# Side-chain recognition between a minibinder and an oxidoreductase

The target was an oxidoreductase.

Target sequence: MYFKKINLKNKYALVTGAGKGLGRACAIALAEAGAIIIGLSRTKSDLDKLEKDIKKAKSKLIKIHCDVMDYSDLSEKLKKVKFIDVLVNNAGTNLPEPFEKVKQQSMNYLVDLNLKSAFNVAQLVVKKMLKNKKRGGSIINMSSQLGHVGMSGRNVYNMTKFGIEGLTKGMGVELANRNIRVNTVAPTFVETPMVKKFFKNKKFKKLALDGIPMGKAAKESDVATAVCFLASDAAAMITGTSILIDGGWTAK

Starting binder sequence: MEDLARIRSRRGFFRYFFSRVQSFESDDDVREFLRYYRRARRNRHRFRPAVREALEFYIEVLEEVLSS

Folding the sequences together gives this model.
Amino acid sequence: MYFKKINLKNKYALVTGAGKGLGRACAIALAEAGAIIIGLSRTKSDLDKLEKDIKKAKSKLIKIHCDVMDYSDLSEKLKKVKFIDVLVNNAGTNLPEPFEKVKQQSMNYLVDLNLKSAFNVAQLVVKKMLKNKKRGGSIINMSSQLGHVGMSGRNVYNMTKFGIEGLTKGMGVELANRNIRVNTVAPTFVETPMVKKFFKNKKFKKLALDGIPMGKAAKESDVATAVCFLASDAAAMITGTSILIDGGWTAK
Amino acid sequence: MEDLARIRSRRGFFRYFFSRVQSFESDDDVREFLRYYRRARRNRHRFRPAVREALEFYIEVLEEVLSS
Repeated sequence: MYFKKINLKNKYALVTGAGKGLGRACAIALAEAGAIIIGLSRTKSDLDKLEKDIKKAKSKLIKIHCDVMDYSDLSEKLKKVKFIDVLVNNAGTNLPEPFEKVKQQSMNYLVDLNLKSAFNVAQLVVKKMLKNKKRGGSIINMSSQLGHVGMSGRNVYNMTKFGIEGLTKGMGVELANRNIRVNTVAPTFVETPMVKKFFKNKKFKKLALDGIPMGKAAKESDVATAVCFLASDAAAMITGTSILIDGGWTAK
Repeated sequence: MEDLARIRSRRGFFRYFFSRVQSFESDDDVREFLRYYRRARRNRHRFRPAVREALEFYIEVLEEVLSS
């Protein structure tokens, strides 16, 4: 059989930033593919809402109320989790500022959240994966088209996403013989319900989409499906690389 | 309003504006941003010409979102 199904039955998938946006979408899609979800969020009510969605997908949510930047709390709470087969390192944010006006607080915050916390989560998860030798693992780091190209006014974010791409390559090489794969997904703009409202203005929509050869923003499902693929045995020979979900932005 | 005073081009303004829009979670975020932009319009002499002209467009976009 040459067609390998995306099947995550009996897999435990940890998603950081699971309560909103891409993290929520990825958690739901992984559940639809059969995984038990370990959802990590700073916001308890977001996890409660996510649990309803995961139950509709006929799966289970293990809730972790935690700030990924609090290493001590993160370490303690992850000790209680027996299995992690998939990690989606999604927690992160963007703070646009002109280069010469970037505040030290903004720079430190973005580095701490987007890069250092992702490293810390990945390290704790790899330790767990290595304790369960036969299970192996798949780590998907949420990157961006800005992990591959630059954009004015986004320099710290740009730096952190290139940093994630570098980390992914190093981990992918180092952990390959330990049955752990490490990859990124690198989306362009994602069309949220709010962005859809703004896109009703045709001039605004044209301005937003001008840089994307396919002429449309990514949907959350476009990203989440790629995450499910990378999490599954269908991606068994894929490690240390990036899946661009950018409608051709970076190829031009 | 220092963030708007730093913007030097229409392209830079669009990138700034759209970056903020991508973080909005509710119409309350839109209302707050519209209130900020209306205040900026009243103080438009502080900004470069590219910002002044584009400011009207973005106010209209924000108003359209709230009216739909």

All structures, and every gain, loss or lack of change in binding, were computed rather than measured.

## The face around target Phe198 and Phe204

The first variant changed binder tyrosine 58 to leucine and valine 65 to glutamate. In helix 3, Tyr58 had rested on target Phe204, and Val65 on Lys197 and Phe198. Per the model, binding moved downward relative to the parent sequence, the best design so far. The binder could not be placed reliably. A charge beside Phe198 may have been costly, although the substitutions were not separated.

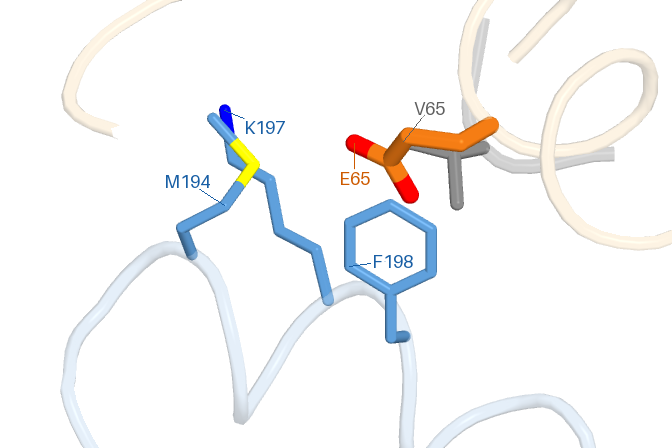
Binder valine 65 to glutamate near target Met194, Lys197 and Phe198, with the old side chain gray, the new one orange and target residues blue. Throughout, dashed lines are the polar contacts of just the one model drawn; the text follows the consensus of the predictions, so the two can differ.

The next variant changed binder arginine 6 to glutamate, phenylalanine 24 to glutamine and valine 61 to glutamine. Arg6 had touched target Lys101, Phe24 had covered Met194 and Phe198, and Val61 had met Phe198, Asn201 and Phe204. Once these were introduced, the design became a much weaker predicted binder, with no dependable orientation. Polar amides probably made poor partners for the target's aromatic rings.

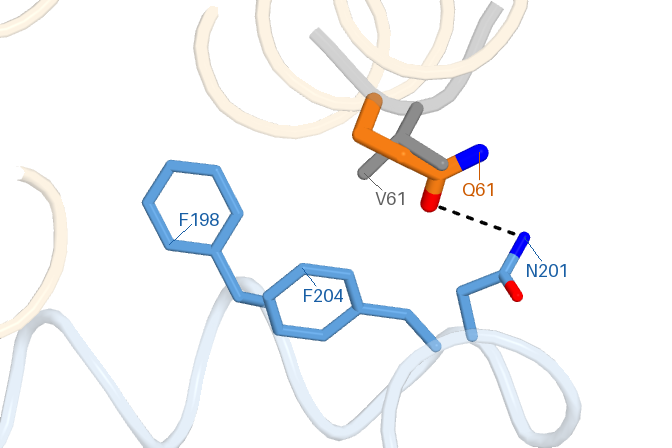
Binder valine 61 to glutamine beside target Phe198, Asn201 and Phe204.

Binder phenylalanine 14 to glycine, phenylalanine 18 to tyrosine and valine 65 to histidine came together. Val65 had adjoined target Lys197 and Phe198. In helix 1, Phe14 had lain against target Phe204, Leu207 and Ala208, and Phe18 among Phe189, Val195, Phe199, Phe204 and Ala208. Incorporating the three reduced predicted affinity and left the docking uncertain. Removing a ring, burying a hydroxyl or making position 65 polar could each have contributed.

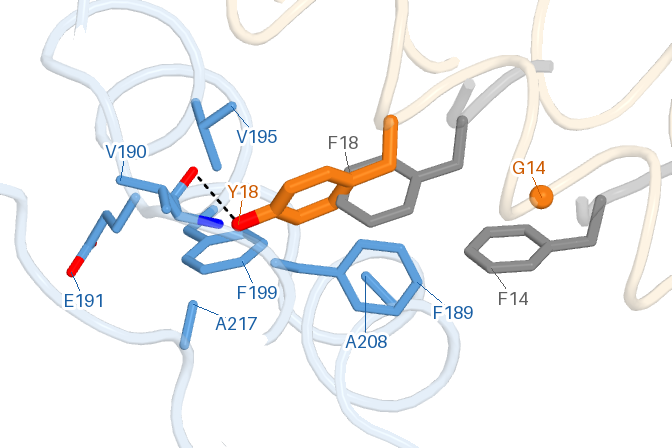
Binder phenylalanine 18 to tyrosine and phenylalanine 14 to glycine, with target residues including Phe189, Val195, Phe199 and Ala208.

Another variant changed binder phenylalanine 18 to leucine, glutamine 22 to histidine and valine 30 to leucine. Phe18 had filled that hydrophobic pocket, Gln22 had touched target Phe189, and Val30, in helix 2, had met Met194 and Phe198. Grafting these onto the parent sequence greatly loosened its modelled grip, and no trustworthy complex emerged. Leucine may have underfilled the pocket or crowded position 30, suggesting that shape mattered alongside hydrophobicity.

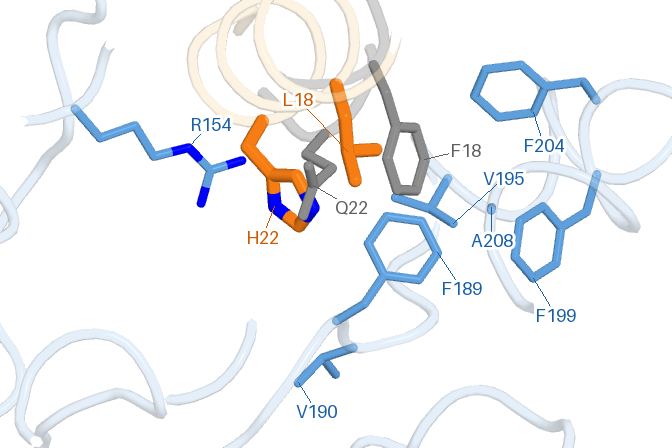
Binder phenylalanine 18 to leucine and glutamine 22 to histidine, with target residues including Arg154, Phe189, Val195 and Phe199.

## The borders of the aromatic patch

Binder serine 19 to glutamate was paired with glutamate 25 to aspartate. Ser19 had touched target Pro96, while Glu25, in a loop, had formed a salt bridge with Lys20. The model indicated essentially unaltered binding. Glu19 reached Pro96 and Arg154, whereas the shorter Asp25 lost the bridge and only grazed Met194. Either the effects cancelled or these contacts counted for little.

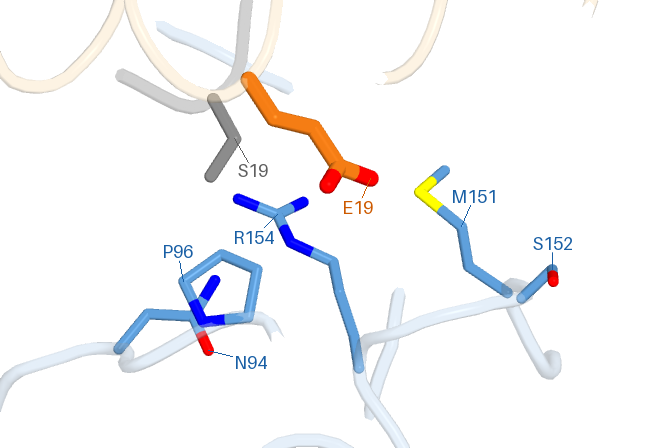
Binder serine 19 to glutamate near target Asn94, Pro96 and Arg154.

Binder phenylalanine 24 to methionine accompanied tyrosine 58 to valine. The old rings had contacted target Met194 and Phe198, and Phe204, respectively. The change was about neutral for predicted binding. Met24 retained only Phe198, and Val58 made no lasting contact. Binder Phe14 and Phe18 lost some packing, while Val21 gained target Phe204 and Ser19 gained Arg154, perhaps in compensation.

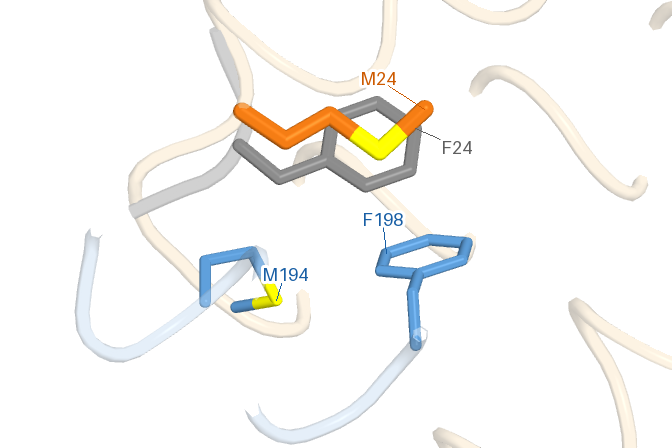
Binder phenylalanine 24 to methionine beside target Met194 and Phe198.

The following variant changed binder phenylalanine 14 to methionine and glutamate 64 to tyrosine. Phe14 had covered target Phe204, Leu207 and Ala208, and Glu64 had hydrogen-bonded to Asn201. In the model, binding fell far below that of the parent sequence. The binder's position was unresolved, but giving up both a flat packing surface and a polar link offered a plausible cause.

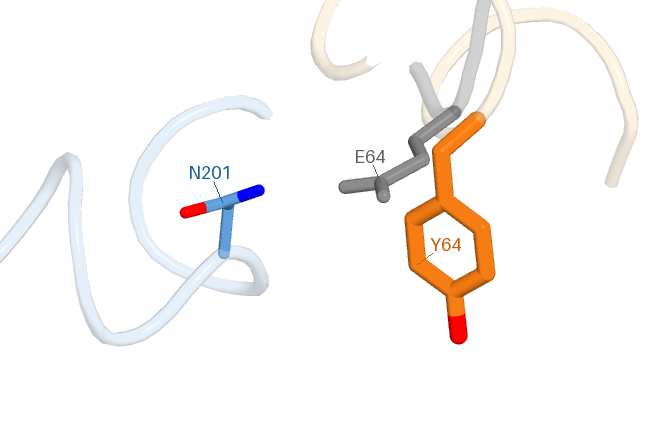
Binder glutamate 64 to tyrosine near target Asn201, with the variant laid onto the earlier design's pose.

Binder aspartate 27 to tyrosine was combined with tyrosine 58 to alanine. Asp27 had formed a salt bridge with target Lys197, and Tyr58 had leaned on Phe204. With both in place, the predicted binder was neither appreciably tighter nor weaker. Tyr27 packed against Lys197 and hydrogen-bonded to it, Ala58 lost touch with the target, and nearby hydrophobic contacts shifted. Tyr58 again appeared dispensable, pointing toward Glu65 as the liability in the first variant.

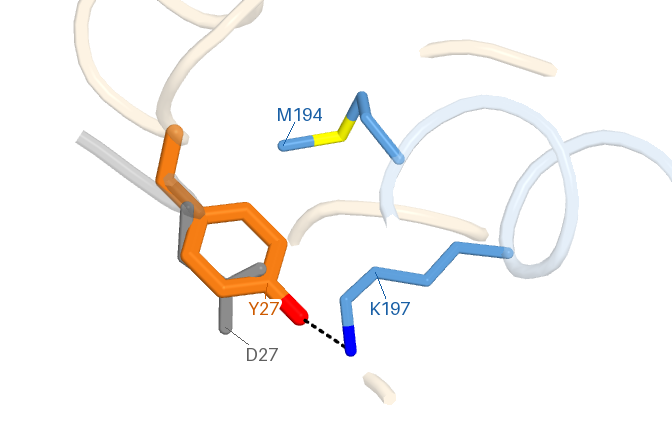
Binder aspartate 27 to tyrosine beside target Met194 and Lys197.

## The Pro98 loop and the hydrophobic contacts

Binder arginine 6 to tyrosine came with arginine 15 to aspartate. Arg6, in the N-terminal loop, had touched target Lys101, while Arg15 had brushed Met151 and Arg154. Incorporating the pair boosted predicted affinity, and this variant became the parent sequence. Tyr6 packed against Pro98 as well as Lys101, while Asp15 had no persistent partner. Aromatic rings sit well on proline, and removing positive charges near Lys101 and Arg154 may also have helped.

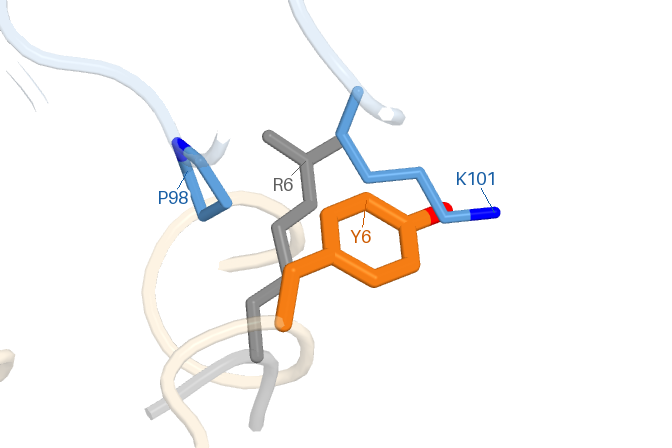
Binder arginine 6 to tyrosine beside target Pro98 and Lys101.

Next came binder phenylalanine 17 to leucine and glutamate 64 to leucine. Phe17 had spanned target Phe198 and Phe204, and Glu64 had hydrogen-bonded to Asn201. Grafting these onto the parent sequence loosened its computed grip. Leu17 reached only Phe204, Leu64 made no steady contact, and binder Phe57 slipped off Phe204. Reduced packing or the missing hydrogen bond could have been responsible.

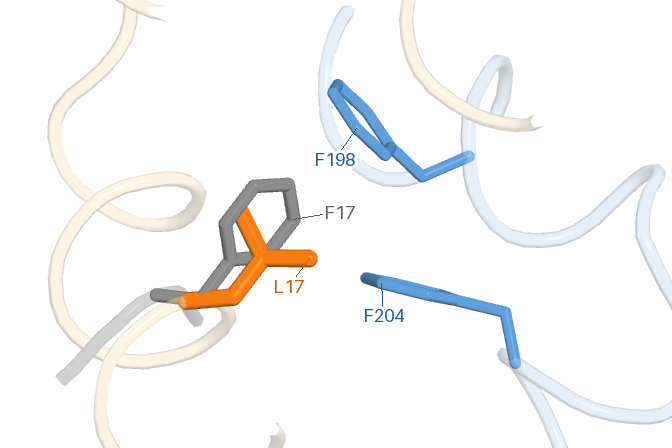
Binder phenylalanine 17 to leucine beside target Phe198 and Phe204.

Binder phenylalanine 17 to leucine, at the site spanning those same two rings, was then paired with tyrosine 6 to tryptophan. Tyr6 had contacted target Pro98 and Lys101. The model returned roughly unchanged binding. Trp6 kept only Pro98, Leu17 kept only Phe204, and binder Ser19 left Pro96. Unless tryptophan masked a cost, Leu17 was tolerated, implicating the loss of Glu64 in the preceding variant.

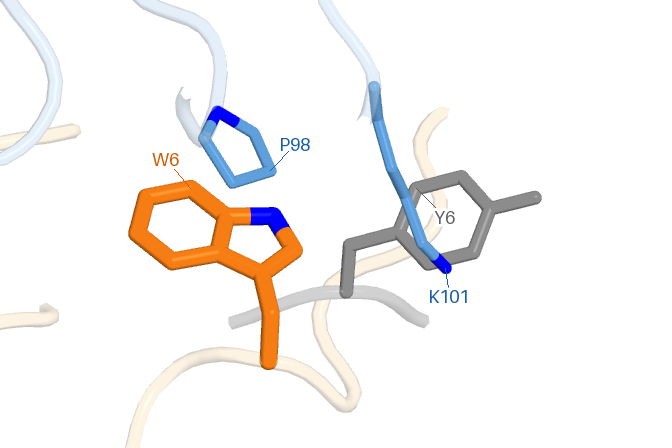
Binder tyrosine 6 to tryptophan beside target Pro98 and Lys101.

A further variant changed binder arginine 11 to glutamate and phenylalanine 24 to tyrosine. Arg11 had skimmed target Leu207 and Asp210, and Phe24 had packed against Met194 and Phe198. The change hurt predicted binding. Glu11 made no stable contact, and Tyr24 lost Met194. Because Met24 had lost that contact without an evident penalty, the added hydroxyl or the charge reversal near Asp210 seemed likelier causes.

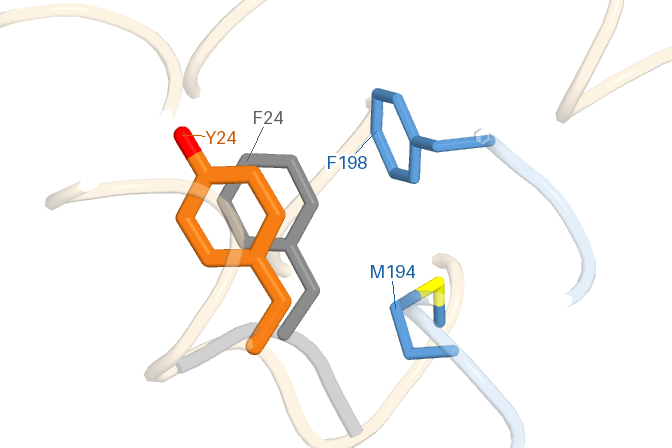
Binder phenylalanine 24 to tyrosine beside target Met194 and Phe198.

## Helix 1 and the C-terminal loop

Binder phenylalanine 14 to isoleucine was tested with serine 19 to valine. Phe14 had spread over target Phe204, Leu207 and Ala208, and Ser19 had touched Pro96. By the model's estimate, binding declined. Ile14 retained only Leu207, although Val19 contacted Asn94, Pro96 and Arg154. The lost ring probably outweighed these additions, and two β-branched residues may also have strained the helix.

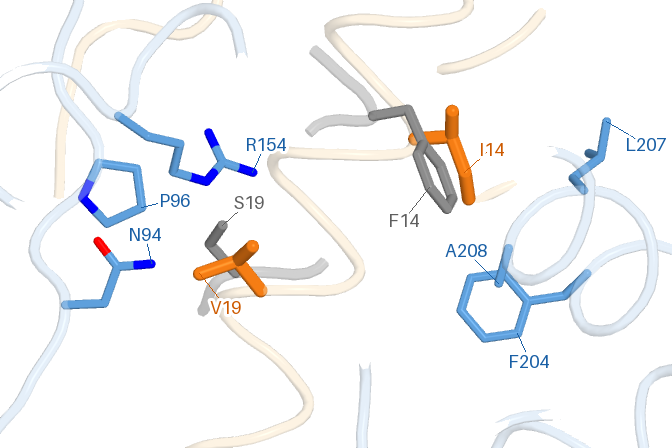
Binder serine 19 to valine and phenylalanine 14 to isoleucine, with target Asn94, Pro96, Arg154, Phe204, Leu207 and Ala208.

Binder arginine 20 to histidine, serine 23 to glutamine and serine 68 to glutamine were introduced together. Arg20 had scarcely reached target Pro96, and neither serine had a regular partner. The design became a tighter predicted binder and was adopted as the parent sequence. His20 packed against Pro96, and Gln23 hydrogen-bonded to Thr93 and the Asn94 backbone. Gln68 hydrogen-bonded to the Lys197 backbone and lay along Lys197 and Lys200, although binder Phe24 lost Met194. The longer amides apparently reached polar groups that serine could not, but no substitution could be credited alone.

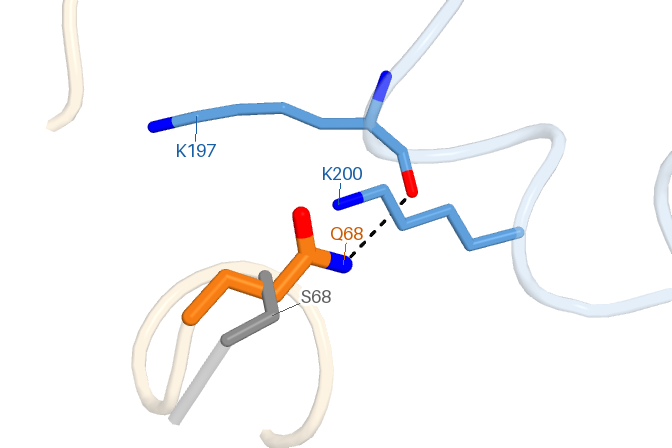
Binder serine 68 to glutamine beside target Lys197 and Lys200.

Binder glycine 12 to glutamate accompanied serine 19 to glycine. Gly12 had made no lasting contact, while Ser19 by then touched target Pro96 and hydrogen-bonded to Arg154. Incorporating both raised predicted affinity, and they passed into the parent sequence. Glu12 only brushed Ser152, and Gly19 only brushed Pro96 and Arg154. Elsewhere, binder Asp3 and Tyr6 gained packing on Pro98, Tyr6 reached Glu100, and Glu25 lost its salt bridge to Lys20. The local contacts did not explain the gain, which may have reflected a repositioned N-terminal loop.

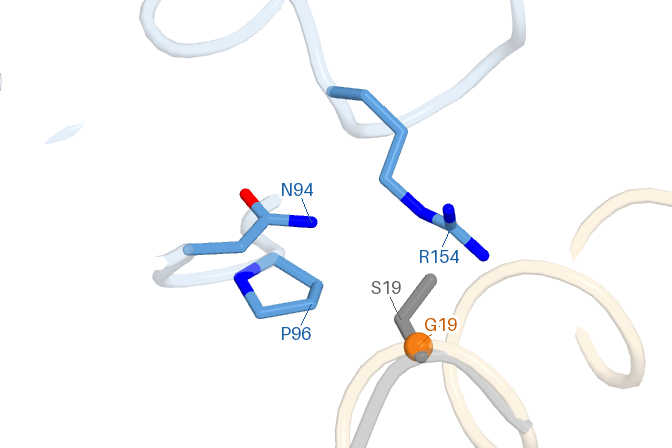
Binder serine 19 to glycine near target Asn94, Pro96 and Arg154.

## The binder side chains around target Phe198

Binder valine 61 to tyrosine was joined by glutamine 68 to tyrosine. Val61 had nestled against target Phe198 and Phe204, and Gln68 had hydrogen-bonded to Lys200 and the Lys197 backbone. Grafting the tyrosines onto the parent sequence greatly loosened its predicted grip. Tyr61 kept its packing, reached Asn201 and hydrogen-bonded to the Phe198 backbone, while Tyr68 lay against both lysines without hydrogen bonds. Binder Asp15, Phe18 and Val30 lost contacts, and Asp3 neared the like-charged target Glu97, although Glu25 regained its salt bridge. Extra bulk may have shifted the whole interface.

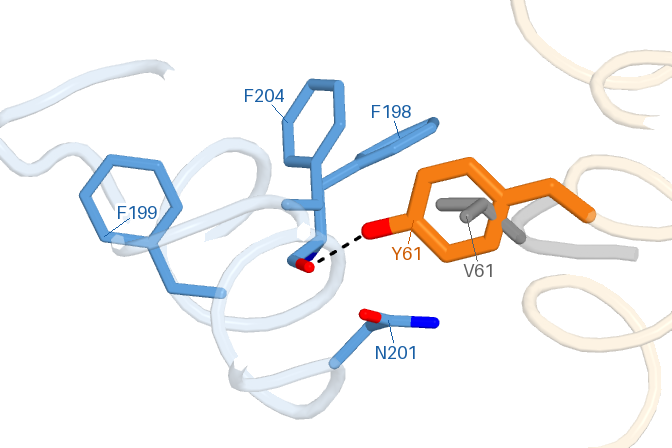
Binder valine 61 to tyrosine among target Phe198, Phe199, Asn201 and Phe204.

Binder phenylalanine 24 to methionine returned, now with phenylalanine 33 to leucine. Phe24 had contacted target Met194 and Phe198, whereas Phe33, in helix 2, had no steady target partner. The model showed impaired binding. Met24 kept only Phe198, and Leu33 stayed off the target. Binder Gln22 gained a hydrogen bond to Arg154, but His20 lost one to the Pro96 backbone and Tyr58 left Phe204. Since Met24 had been tolerated earlier, Leu33 may have disturbed the binder's own packing, though the parent sequence also differed.

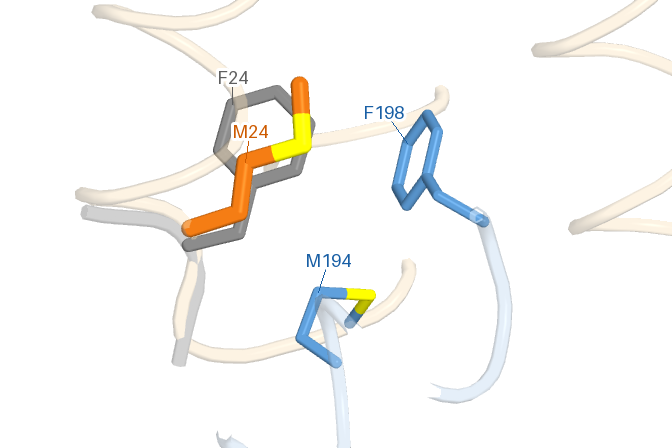
Binder phenylalanine 24 to methionine next to target Met194 and Phe198.

Binder isoleucine 7 to tyrosine was combined with leucine 62 to isoleucine. Ile7 had grazed target Pro98, and Leu62 had packed against Phe198. The change was detrimental to predicted binding. Tyr7 found no stable partner, and Ile62 hardly reached Phe198. Binder Glu2 replaced Asp3 on Pro98, Arg8 lost a salt bridge with Glu100, and Asp15 left Met151. Altered branching at position 62 or a displaced N-terminal loop could have accounted for the decline.

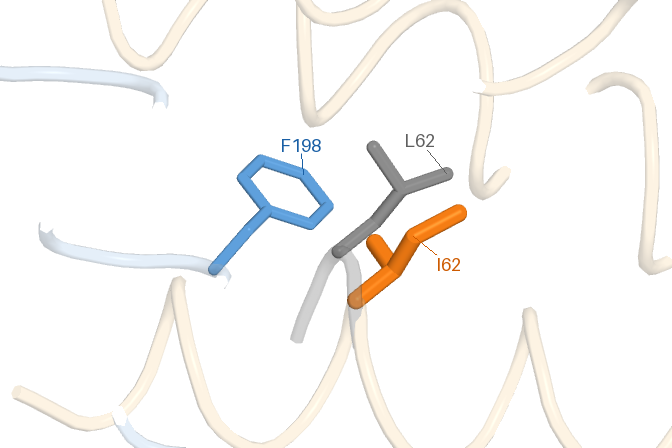
Binder leucine 62 to isoleucine beside target Phe198.

## The preferences of the target surface

The best design carried binder Tyr6, Glu12, Asp15, Gly19, His20, Gln23 and Gln68. It was predicted to bind far better than the starting design, with a confidently modelled interface.

Final binder sequence: MEDLAYIRSRREFFDYFFGHVQQFESDDDVREFLRYYRRARRNRHRFRPAVREALEFYIEVLEEVLSQ

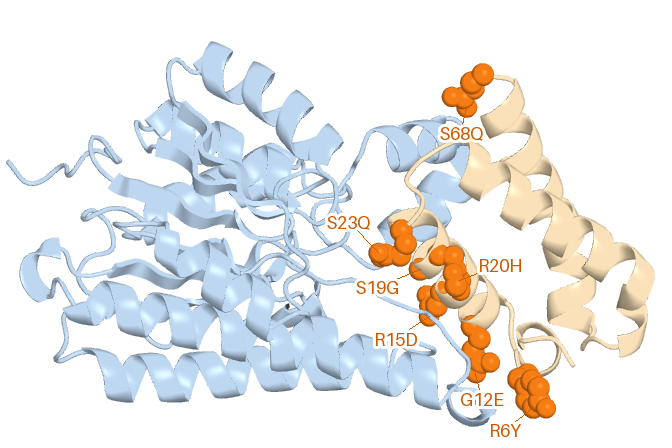
The final complex, with the target pale blue, the binder pale orange and side chains that differ from the start as orange spheres.

The predictions favored preserving the hydrophobic center, though substitutions were always grouped and individual roles remained inferences. Binder Phe18 suited the pocket lined by target Phe189, Val195 and Phe199, and Phe14 suited Phe204, Leu207 and Ala208. Around target Phe198, they favored compact valines at binder positions 30, 61 and 65, leucine at 62 and phenylalanine at 24. Binder positions 17, 27 and 58 appeared more forgiving.

Predicted gains came at the rim, from variants placing a binder aromatic ring at position 6 against target Pro98, histidine at 20 against Pro96, and glutamines at 23 and 68 near Thr93 and Lys197. The model also favored acidic binder residues at 12 and 15, glycine at 19, and keeping Glu64 for target Asn201. It disfavored variants that replaced binder Phe14 or Phe18, put polar or bulky side chains at 61 or 65, or removed the hydrogen bond made by Glu64.